The starting design was an antibody Fv modelled against a BolA family transcriptional regulator. All structures and binding outcomes described here came from prediction, and none was measured.

Target sequence: MSKTGEKRQGDPGADPGAELRRRLEAALRPCRLEVLDEGHLHLGHAAAGRGHYRVRIVAEAFRGLPPLERHRRVYAAAGDLLPGRIHALAVEARSPEEA

Starting design: VH: QVQLVQSGAEVKKPGSSVKVSCKASGGSFSDYKMHWVRQAPGQGLEWMGEIFAGLDITDYNQRFKGRVTITADESTSTAYMELSSLRSEDTAVYYCARDGNPSQINVFPIWGQGTLVTVSS VL: DIVMTQTPLSLSVTPGQPASISCRSSQSLLVGIGFTKLHWYLQKPGQSPQLLIYEVSKRFSGVPDRFSGSGSGTDFTLKISRVEAEDVGVYYCMQSLVFPYTFGQGTKLEIK

Folding the sequences together gives this model.
Amino acid sequence: MSKTGEKRQGDPGADPGAELRRRLEAALRPCRLEVLDEGHLHLGHAAAGRGHYRVRIVAEAFRGLPPLERHRRVYAAAGDLLPGRIHALAVEARSPEEA
Amino acid sequence: QVQLVQSGAEVKKPGSSVKVSCKASGGSFSDYKMHWVRQAPGQGLEWMGEIFAGLDITDYNQRFKGRVTITADESTSTAYMELSSLRSEDTAVYYCARDGNPSQINVFPIWGQGTLVTVSS
Amino acid sequence: DIVMTQTPLSLSVTPGQPASISCRSSQSLLVGIGFTKLHWYLQKPGQSPQLLIYEVSKRFSGVPDRFSGSGSGTDFTLKISRVEAEDVGVYYCMQSLVFPYTFGQGTKLEIK
């Protein structure tokens, strides 16, 4: 018997920002991480409220990588949140010696 | 050394469109964001938007989103900015500018020479 | 939008004297994990802007050490310890913390 797909109140998966933080922590093990909901800066956008996030992240995993590869690593960690739960994701990624 | 070379000056009529090109030399075009900034005569600087060509991601200043289209051609290392429905107040110098190394994301260490677009009545 | 306000809008300086330019943001630029996305550019007459200082106080490669930046939160300052003739032009602060990225209105520096 399949269950109707209602999210439970208080489920961490109901907040895309919180889930994104968890996935980034697991995949990249950052020493510093900031996940910002920028949806209010894009009012009138079709995806408002699920919207736009900014990630500022410092992790050893970025050492020696060019910006494009760093963005790909973050996008890979976000997984199916993009584009479904998150419409847009801005990334600023550094290694510890660059912070 | 990365250099940004822009297309030449243009004179346009109101209601038309203009497309400015910005060619990057020195490699790594797709690895870095390109930004567009304009400056009306005697005025300050205004950020218009950005493109990350390697990811095909654009973001616009909401003021321009309905009239500005930013694109890139990775095979020629060239970014483009097209502004439509031109008005006299769109007369400006249009600059491309590129991000720096990873500690200089959304910081513009490298600028094109600028392209004057004149919208004459 | 974050409004960036520069003061003064114009200043005249005797060569060899210090200069100070203020930039105030309408919202705090303090990032909780330690970056402050506040930058300074110089546009010399007839030229494209050039980066001087990024992230408040970091000098860009090749920028003389007479240029320094400071500040936090909403209040930022660019200082030139000894103004030289080559320093003439318009100085802009910029924030790149949130979209849209915004510049101050500029401060024109002239030599007396």

Residues are numbered sequentially along each chain, without an antibody numbering scheme, and binder residues are marked heavy or light.

The heavy chain covered a helical patch, with heavy Asp31, Tyr32, Phe52, Leu55, Ile57, Pro102 and Ile105 spread over target Pro67, Leu68, Arg70, His71 and Tyr75. The light chain faced strands rich in charged residues. There, light Val31, Ile33 and Phe35 of CDR-L1 gathered around target Arg56, while salt bridges joined light Lys37 to target Glu92 and light Glu55 to target Arg94. This design served as the first lead.

## Candidate 1: heavy 54 and light 31

Methionine in place of heavy Gly54, with lysine in place of light Val31, was far inferior by the score. The complex could not be modelled reliably, so the new contacts were unknown. The valine had rested against target Arg56, and a lysine there may have been repelled, although its effect could not be separated from that of the methionine.

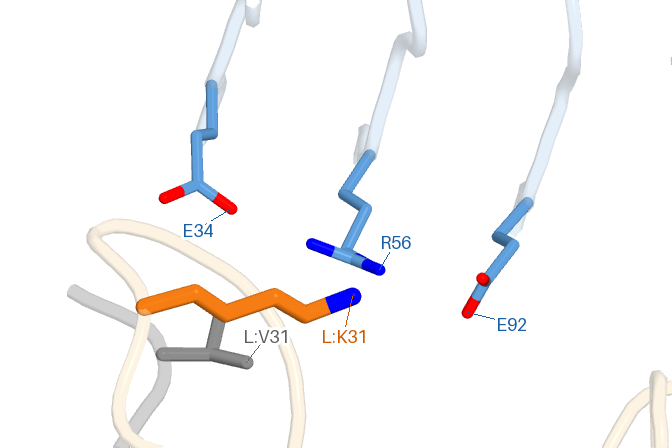
Lysine (orange) in place of light Val31 (gray), laid onto the earlier pose, with target Glu34, Arg56 and Glu92 in blue. These views use one predicted model apiece and draw its polar contacts as dashes; the description keeps to bonds found in a majority of the models.

## Candidate 2: heavy 31 and 32

Tryptophan in place of heavy Asp31 and valine in place of heavy Tyr32 were together predicted to weaken binding greatly. The original residues had lain against target Leu68 and Pro67, respectively. No dependable pose emerged, but adding bulk at one position while removing a ring from the next plausibly spoiled the fit to the helix.

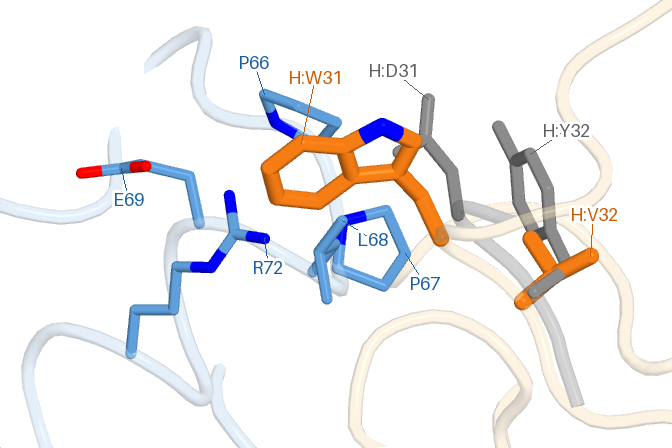
Tryptophan and valine in place of heavy Asp31 and Tyr32, laid onto the earlier pose near target Pro66, Pro67 and Leu68.

## Candidate 3: heavy 102 and light 35

With tyrosine in place of heavy Pro102 and threonine in place of light Phe35, the design underperformed badly in silico. The proline had contacted target Pro67 and Arg70, and the phenylalanine target Arg56 and Arg94. Crowding at the first site or lost packing at the second could have been responsible, but the binder's placement was too uncertain to tell.

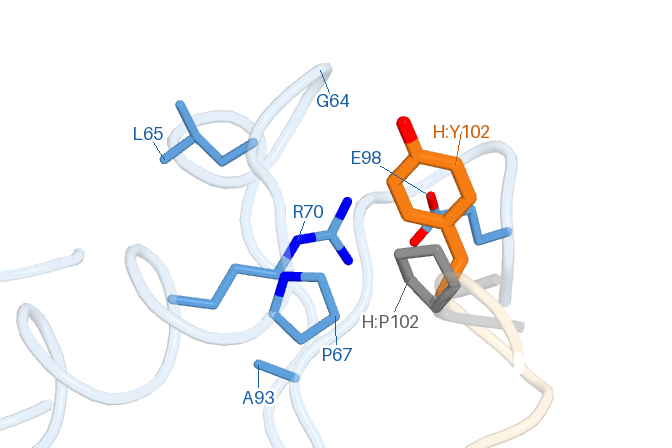
Tyrosine in place of heavy Pro102, near target Pro67, Arg70, Ala93 and Glu98.

## Candidate 4: light 55

Tyrosine in place of light Glu55 was predicted to be neutral and was not kept. The salt bridge to target Arg94 became a hydrogen bond. Elsewhere, heavy Ser103 reached target Glu98, and light Ile33 lost its backbone hydrogen bond to target Arg32. An uncharged polar partner for target Arg94 apparently sufficed at this position.

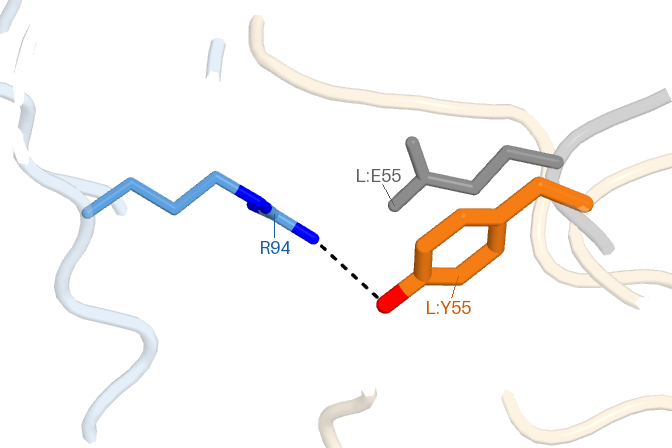
Tyrosine in place of light Glu55, beside target Arg94.

## Candidate 5: heavy 101

Aspartate in place of heavy Asn101 was computed to be favorable, and this candidate became the current lead. Neither side chain held a steady contact with the target, but heavy Ile105 gained packing against target Glu92 and Ala93. The benefit may therefore have been indirect, through the shape or charge of CDR-H3.

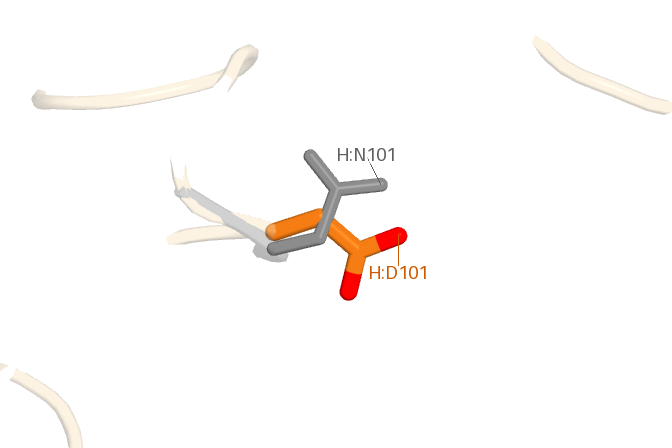
Aspartate in place of heavy Asn101, with no target residue close enough to draw.

## Candidate 6: heavy 102 and light 98

Glycine in place of heavy Pro102, combined with glutamine in place of light Val98, outperformed the current lead in silico, and both mutations were carried forward. The glycine gave up the proline's packing and only grazed target Arg70, Ala93, Arg94 and Glu98, while heavy Asp101 now met target Pro67. The glutamine lay against target Leu41 as the valine had. A more flexible CDR-H3 may have settled better, but neither mutation was tested alone.

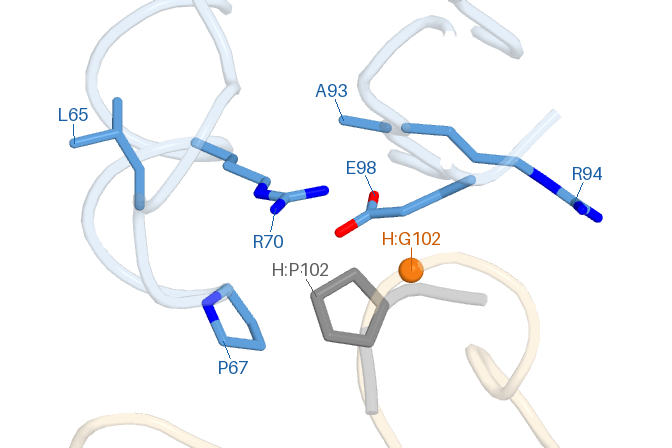
Glycine in place of heavy Pro102, near target Pro67, Arg70, Ala93 and Arg94.

## Candidate 7: heavy 28

Glycine in place of heavy Ser28 left predicted binding about the same, and the serine stayed. Neither residue engaged the target consistently, which fitted a CDR-H1 position outside the interface.

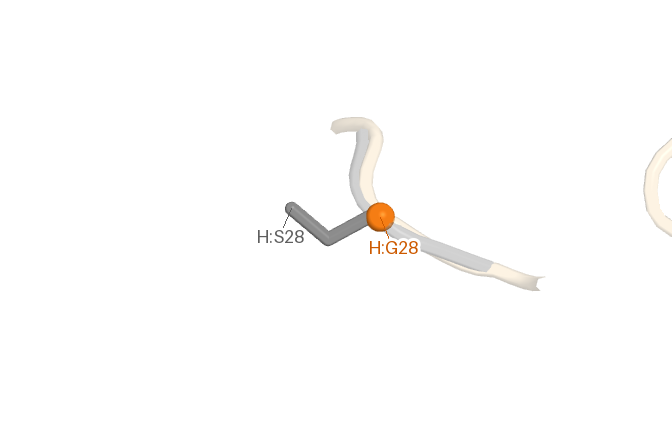
Glycine in place of heavy Ser28, with no target residue within drawing range.

## Candidate 8: heavy 100, light 33 and 35

This candidate carried serine in place of heavy Gly100, methionine in place of light Ile33 and tryptophan in place of light Phe35, and it was inferior by the score. The serine, like the glycine, only brushed target Pro67. The methionine exchanged target Leu33 for Ile57, and the tryptophan exchanged target Arg32 and Ala99 for Arg56. Light Leu97 also lost its backbone hydrogen bond to target Arg56, suggesting that the reshaped CDR-L1 disturbed its surroundings.

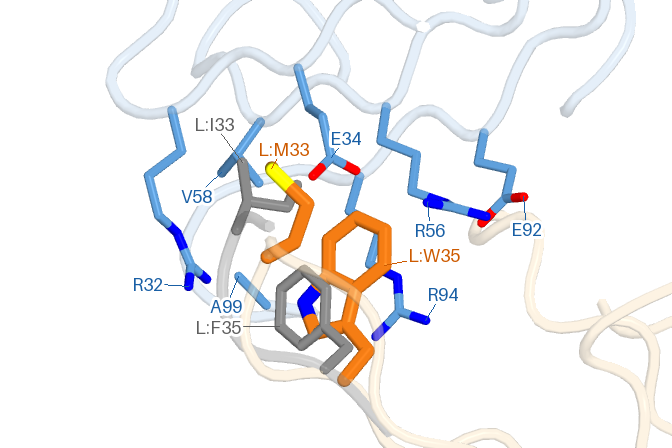
Methionine and tryptophan in place of light Ile33 and Phe35, near target Arg32, Arg56, Val58 and Arg94.

## Candidate 9: heavy 31 and 102, light 33

Glutamate in place of heavy Asp31, proline in place of heavy Gly102 and phenylalanine in place of light Ile33 were jointly predicted to be deleterious. Heavy position 31 lost its contact with target Pro66 and its backbone hydrogen bond with target Leu68. The proline recovered its earlier packing as heavy Asp101 left target Pro67, and the phenylalanine added target Val58. The extra packing did not pay off, though no single mutation could be blamed.

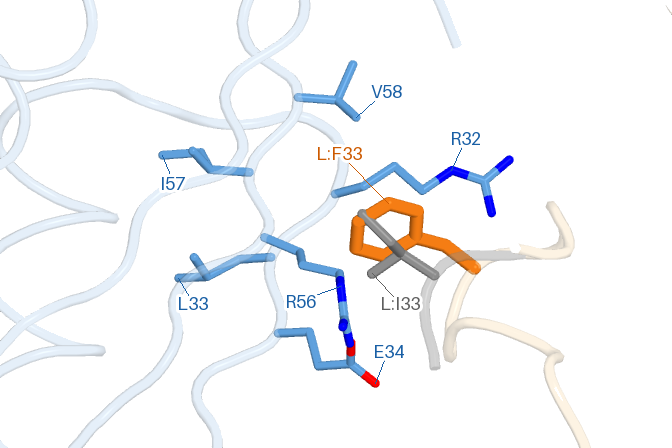
Phenylalanine in place of light Ile33, among target Arg32, Leu33, Glu34, Arg56 and Val58.

## Candidate 10: heavy 32 and 57, light 31

Phenylalanine in place of heavy Tyr32, threonine in place of heavy Ile57 and aspartate in place of light Val31 were together predicted to strengthen binding, and all three entered the current lead. The aspartate kept the valine's packing against target Arg56 and added a salt bridge to it, despite lying near target Glu34 and Glu92. The phenylalanine stayed on target Pro67. The threonine largely released target Tyr75, which heavy Leu55 picked up. The new charge pair was a plausible source of the gain, but it was not isolated.

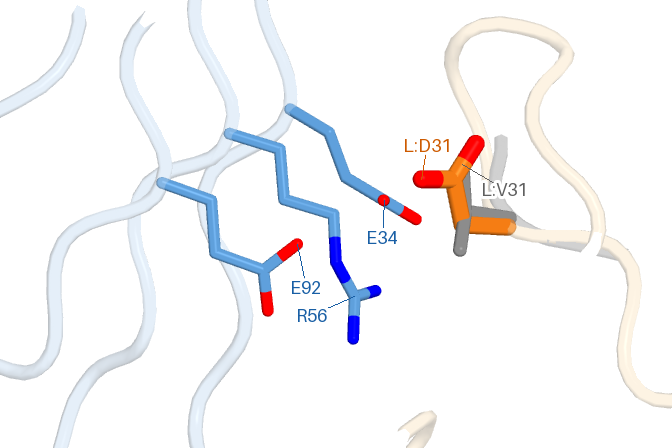
Aspartate in place of light Val31, with target Glu34, Arg56 and Glu92.

## Candidate 11: light 32

Arginine in place of light Gly32 was level with the current lead by the score and was set aside. The backbone hydrogen bond to target Glu34 persisted, and the new side chain leaned on that glutamate without forming a salt bridge. This position seemed to contribute mainly through its backbone.

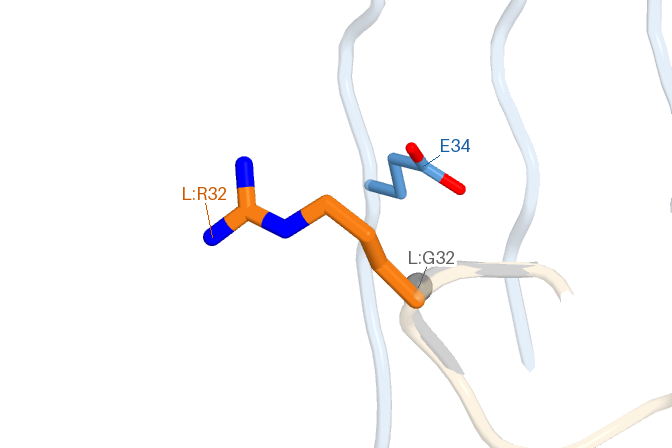
Arginine in place of light Gly32, next to target Glu34.

## Candidate 12: heavy 54, light 37 and 99

The combination of aspartate in place of heavy Gly54, glutamate in place of light Lys37 and methionine in place of light Phe99 was computed to be unfavorable. The aspartate gained a salt bridge with target Arg72. The glutamate paired with target Arg94 but put a negative charge beside target Glu92, the lysine's former partner. The methionine loosened the contact with target His42, and light Gln98 lost target Leu41. These costs apparently outweighed the new salt bridges.

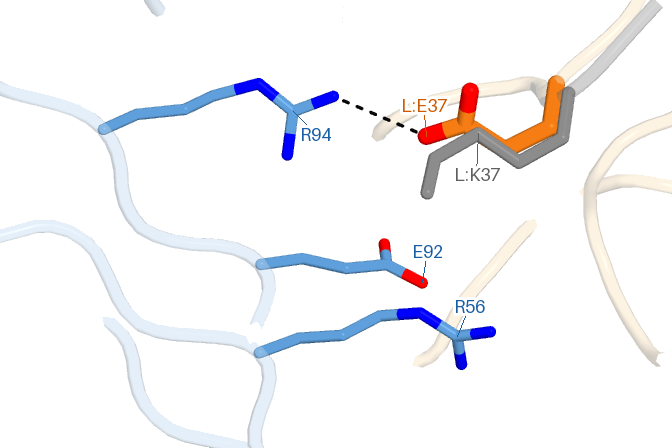
Glutamate in place of light Lys37, near target Arg56, Glu92 and Arg94.

## Candidate 13: heavy 32 and 105

Tyrosine in place of heavy Phe32, along with proline in place of heavy Ile105, made no appreciable difference in silico, and neither was adopted. Either aromatic ring covered target Pro67, and the proline preserved the isoleucine's contacts with target Glu92 and Arg94. A new hydrogen bond from heavy Asn106 to target Glu92 brought no net gain.

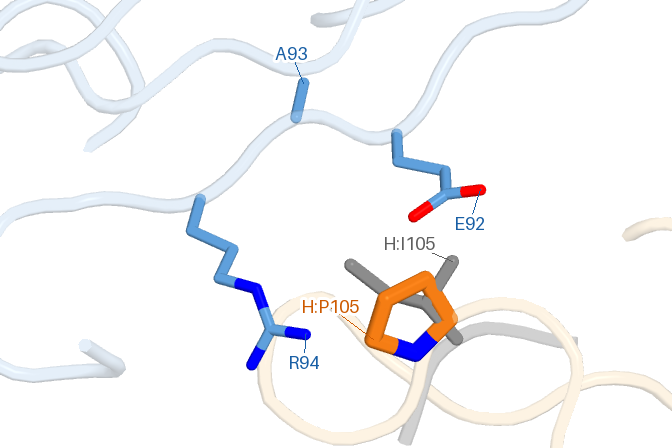
Proline in place of heavy Ile105, beside target Glu92, Ala93 and Arg94.

## Candidate 14: heavy 31 and 54, light 35

Binding was predicted to weaken with valine in place of heavy Asp31, lysine in place of heavy Gly54 and methionine in place of light Phe35. The valine still touched target Leu68 but lacked the backbone hydrogen bond. The lysine brought a positive charge close to target Arg72, and the methionine lost the ring's contact with target Val58. Any of these could have contributed.

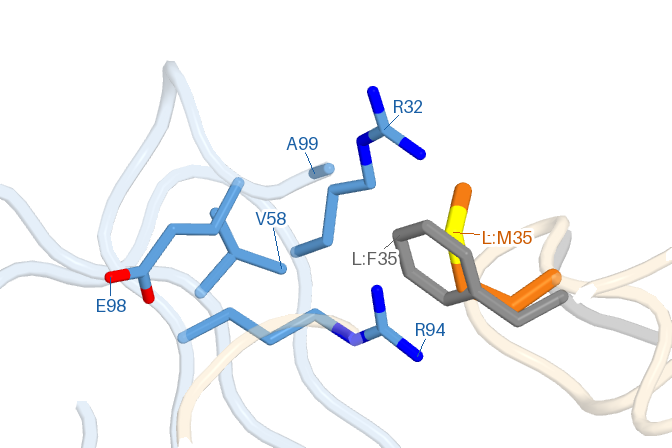
Methionine in place of light Phe35, near target Val58, Arg94 and Ala99.

## Candidate 15: heavy 31, light 35 and 37

A design with tryptophan in place of heavy Asp31, leucine in place of light Phe35 and asparagine in place of light Lys37 underperformed the current lead in silico. The tryptophan retained the backbone bond with target Leu68 and added target Pro66. The more visible losses were on the light chain, where the leucine no longer reached target Val58 and the uncharged asparagine could not maintain the salt bridge with target Glu92.

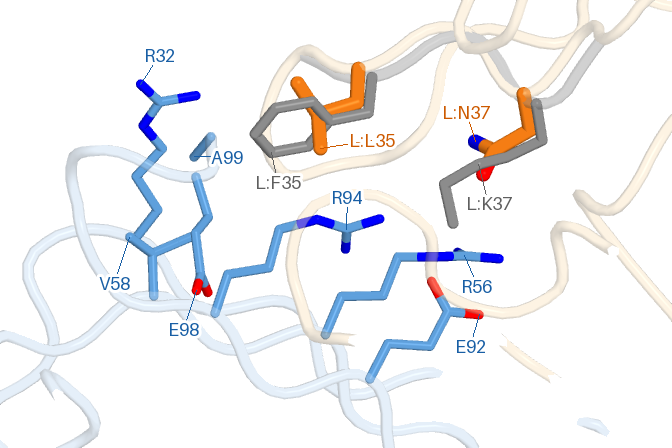
Leucine and asparagine in place of light Phe35 and Lys37, near target Arg56, Val58, Glu92 and Arg94.

## Candidate 16: heavy 54 and light 35

Tyrosine in place of heavy Gly54 plus tryptophan in place of light Phe35 was predicted to be strongly deleterious. Both gained contacts, the tyrosine with target Leu68 and Arg72 and the tryptophan with target Arg32. However, heavy Phe52 came away from target Pro67 and Leu68, and heavy Asp31 lost its backbone bond with target Leu68. The larger rings may have pushed the heavy chain out of its seat on the helix.

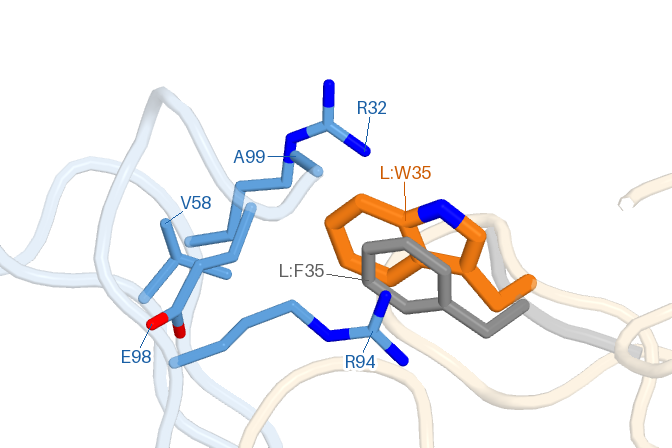
Tryptophan in place of light Phe35, among target Arg32, Val58, Arg94 and Ala99.

## Candidate 17: heavy 54

Glutamate in place of heavy Gly54 was computed to be neutral, so the glycine remained. Where the glycine had made only glancing contact, the glutamate packed against target Leu68 and formed a salt bridge with target Arg72, while heavy Leu55 lost target Tyr75. The site evidently had room for a flexible acidic side chain, but the lost packing or the cost of desolvating the charges may have cancelled any benefit.

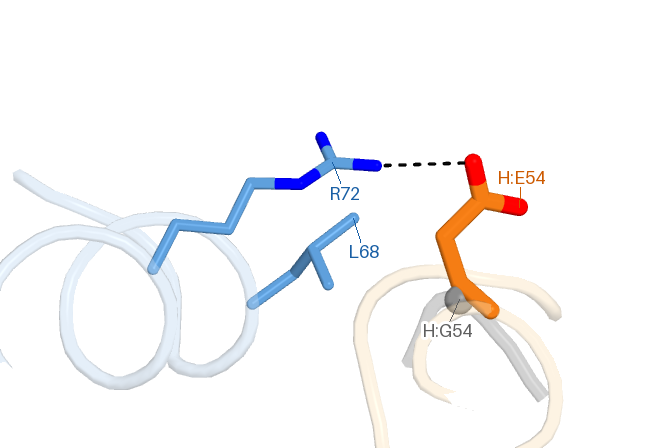
Glutamate in place of heavy Gly54, with target Leu68 and Arg72.

## Candidate 18: light 33

Histidine in place of light Ile33 was inferior to the current lead by the score. It kept the isoleucine's contacts, reached target Ile57 and added hydrogen bonds to the backbone of target Leu33, Glu34 and Arg56. The contacts thus did not explain the result. One possibility was that burying a polar ring cost more than those bonds returned.

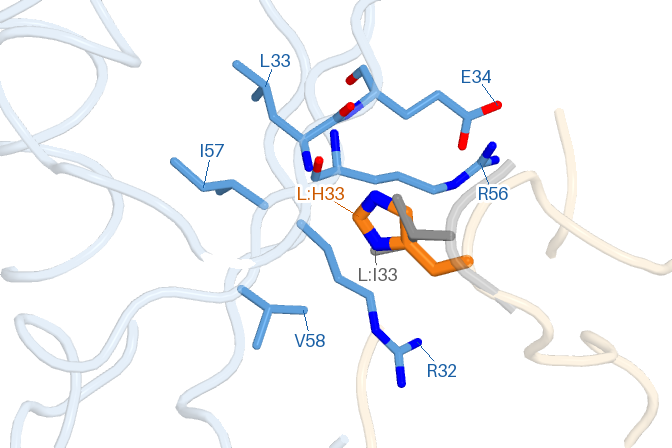
Histidine in place of light Ile33, among target Arg32, Leu33, Glu34, Arg56 and Ile57.

## The final design

Candidate 10 was the best overall and was far superior to the starting design by the score. Its heavy chain carried phenylalanine in place of Tyr32, threonine in place of Ile57, aspartate in place of Asn101 and glycine in place of Pro102. Its light chain carried aspartate in place of Val31 and glutamine in place of Val98. Its interface was predicted with confidence.

Final design: VH: QVQLVQSGAEVKKPGSSVKVSCKASGGSFSDFKMHWVRQAPGQGLEWMGEIFAGLDTTDYNQRFKGRVTITADESTSTAYMELSSLRSEDTAVYYCARDGDGSQINVFPIWGQGTLVTVSS VL: DIVMTQTPLSLSVTPGQPASISCRSSQSLLDGIGFTKLHWYLQKPGQSPQLLIYEVSKRFSGVPDRFSGSGSGTDFTLKISRVEAEDVGVYYCMQSLQFPYTFGQGTKLEIK

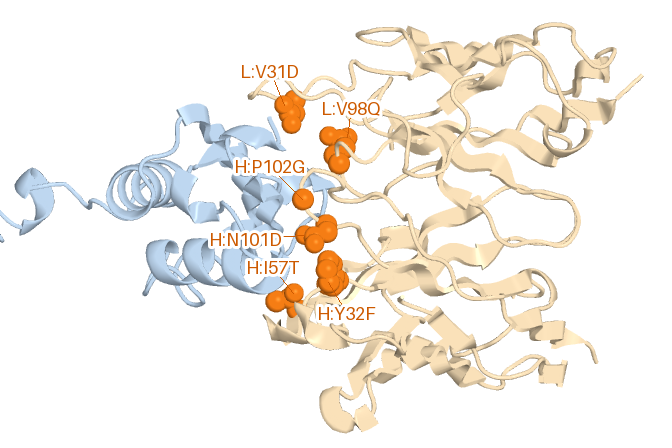
The whole final complex, with the target in pale blue, the binder in pale orange and side chains that differ from the start as orange spheres.

## What the predictions favored

On the target helix, the predictions favored a mostly hydrophobic cover: either phenylalanine or tyrosine at heavy 32 over target Pro67, heavy Phe52 and Leu55 over target Leu68 and His71, and a backbone hydrogen bond from heavy Asp31. In CDR-H3 they favored aspartate at heavy 101, the only mutation to help when tested alone. Glycine appeared preferable at heavy 102, though it was judged only in combinations.

On the target strands, they favored nonpolar packing flanked by matched charges. Light Ile33 lay across target Arg32, Leu33, Glu34 and Arg56, and light Phe35 against target Val58, Arg94 and Ala99. Light Asp31, Lys37 and Glu55 paired with target Arg56, Glu92 and Arg94, respectively, although tyrosine served about as well at light 55. Beyond the strands, light Gln98 and Phe99 covered target Leu41 and His42.

The predictions argued against replacing light Ile33, Phe35 or Lys37, or heavy Asp31, since every candidate that did so fell behind, although only histidine at light 33 was tested alone. Combined mutations also cautioned against lysine facing target Arg56 or Arg72 and against a bulky uncharged residue at heavy 54. Extra hydrogen bonds and salt bridges often brought no computed gain, particularly when existing packing was lost.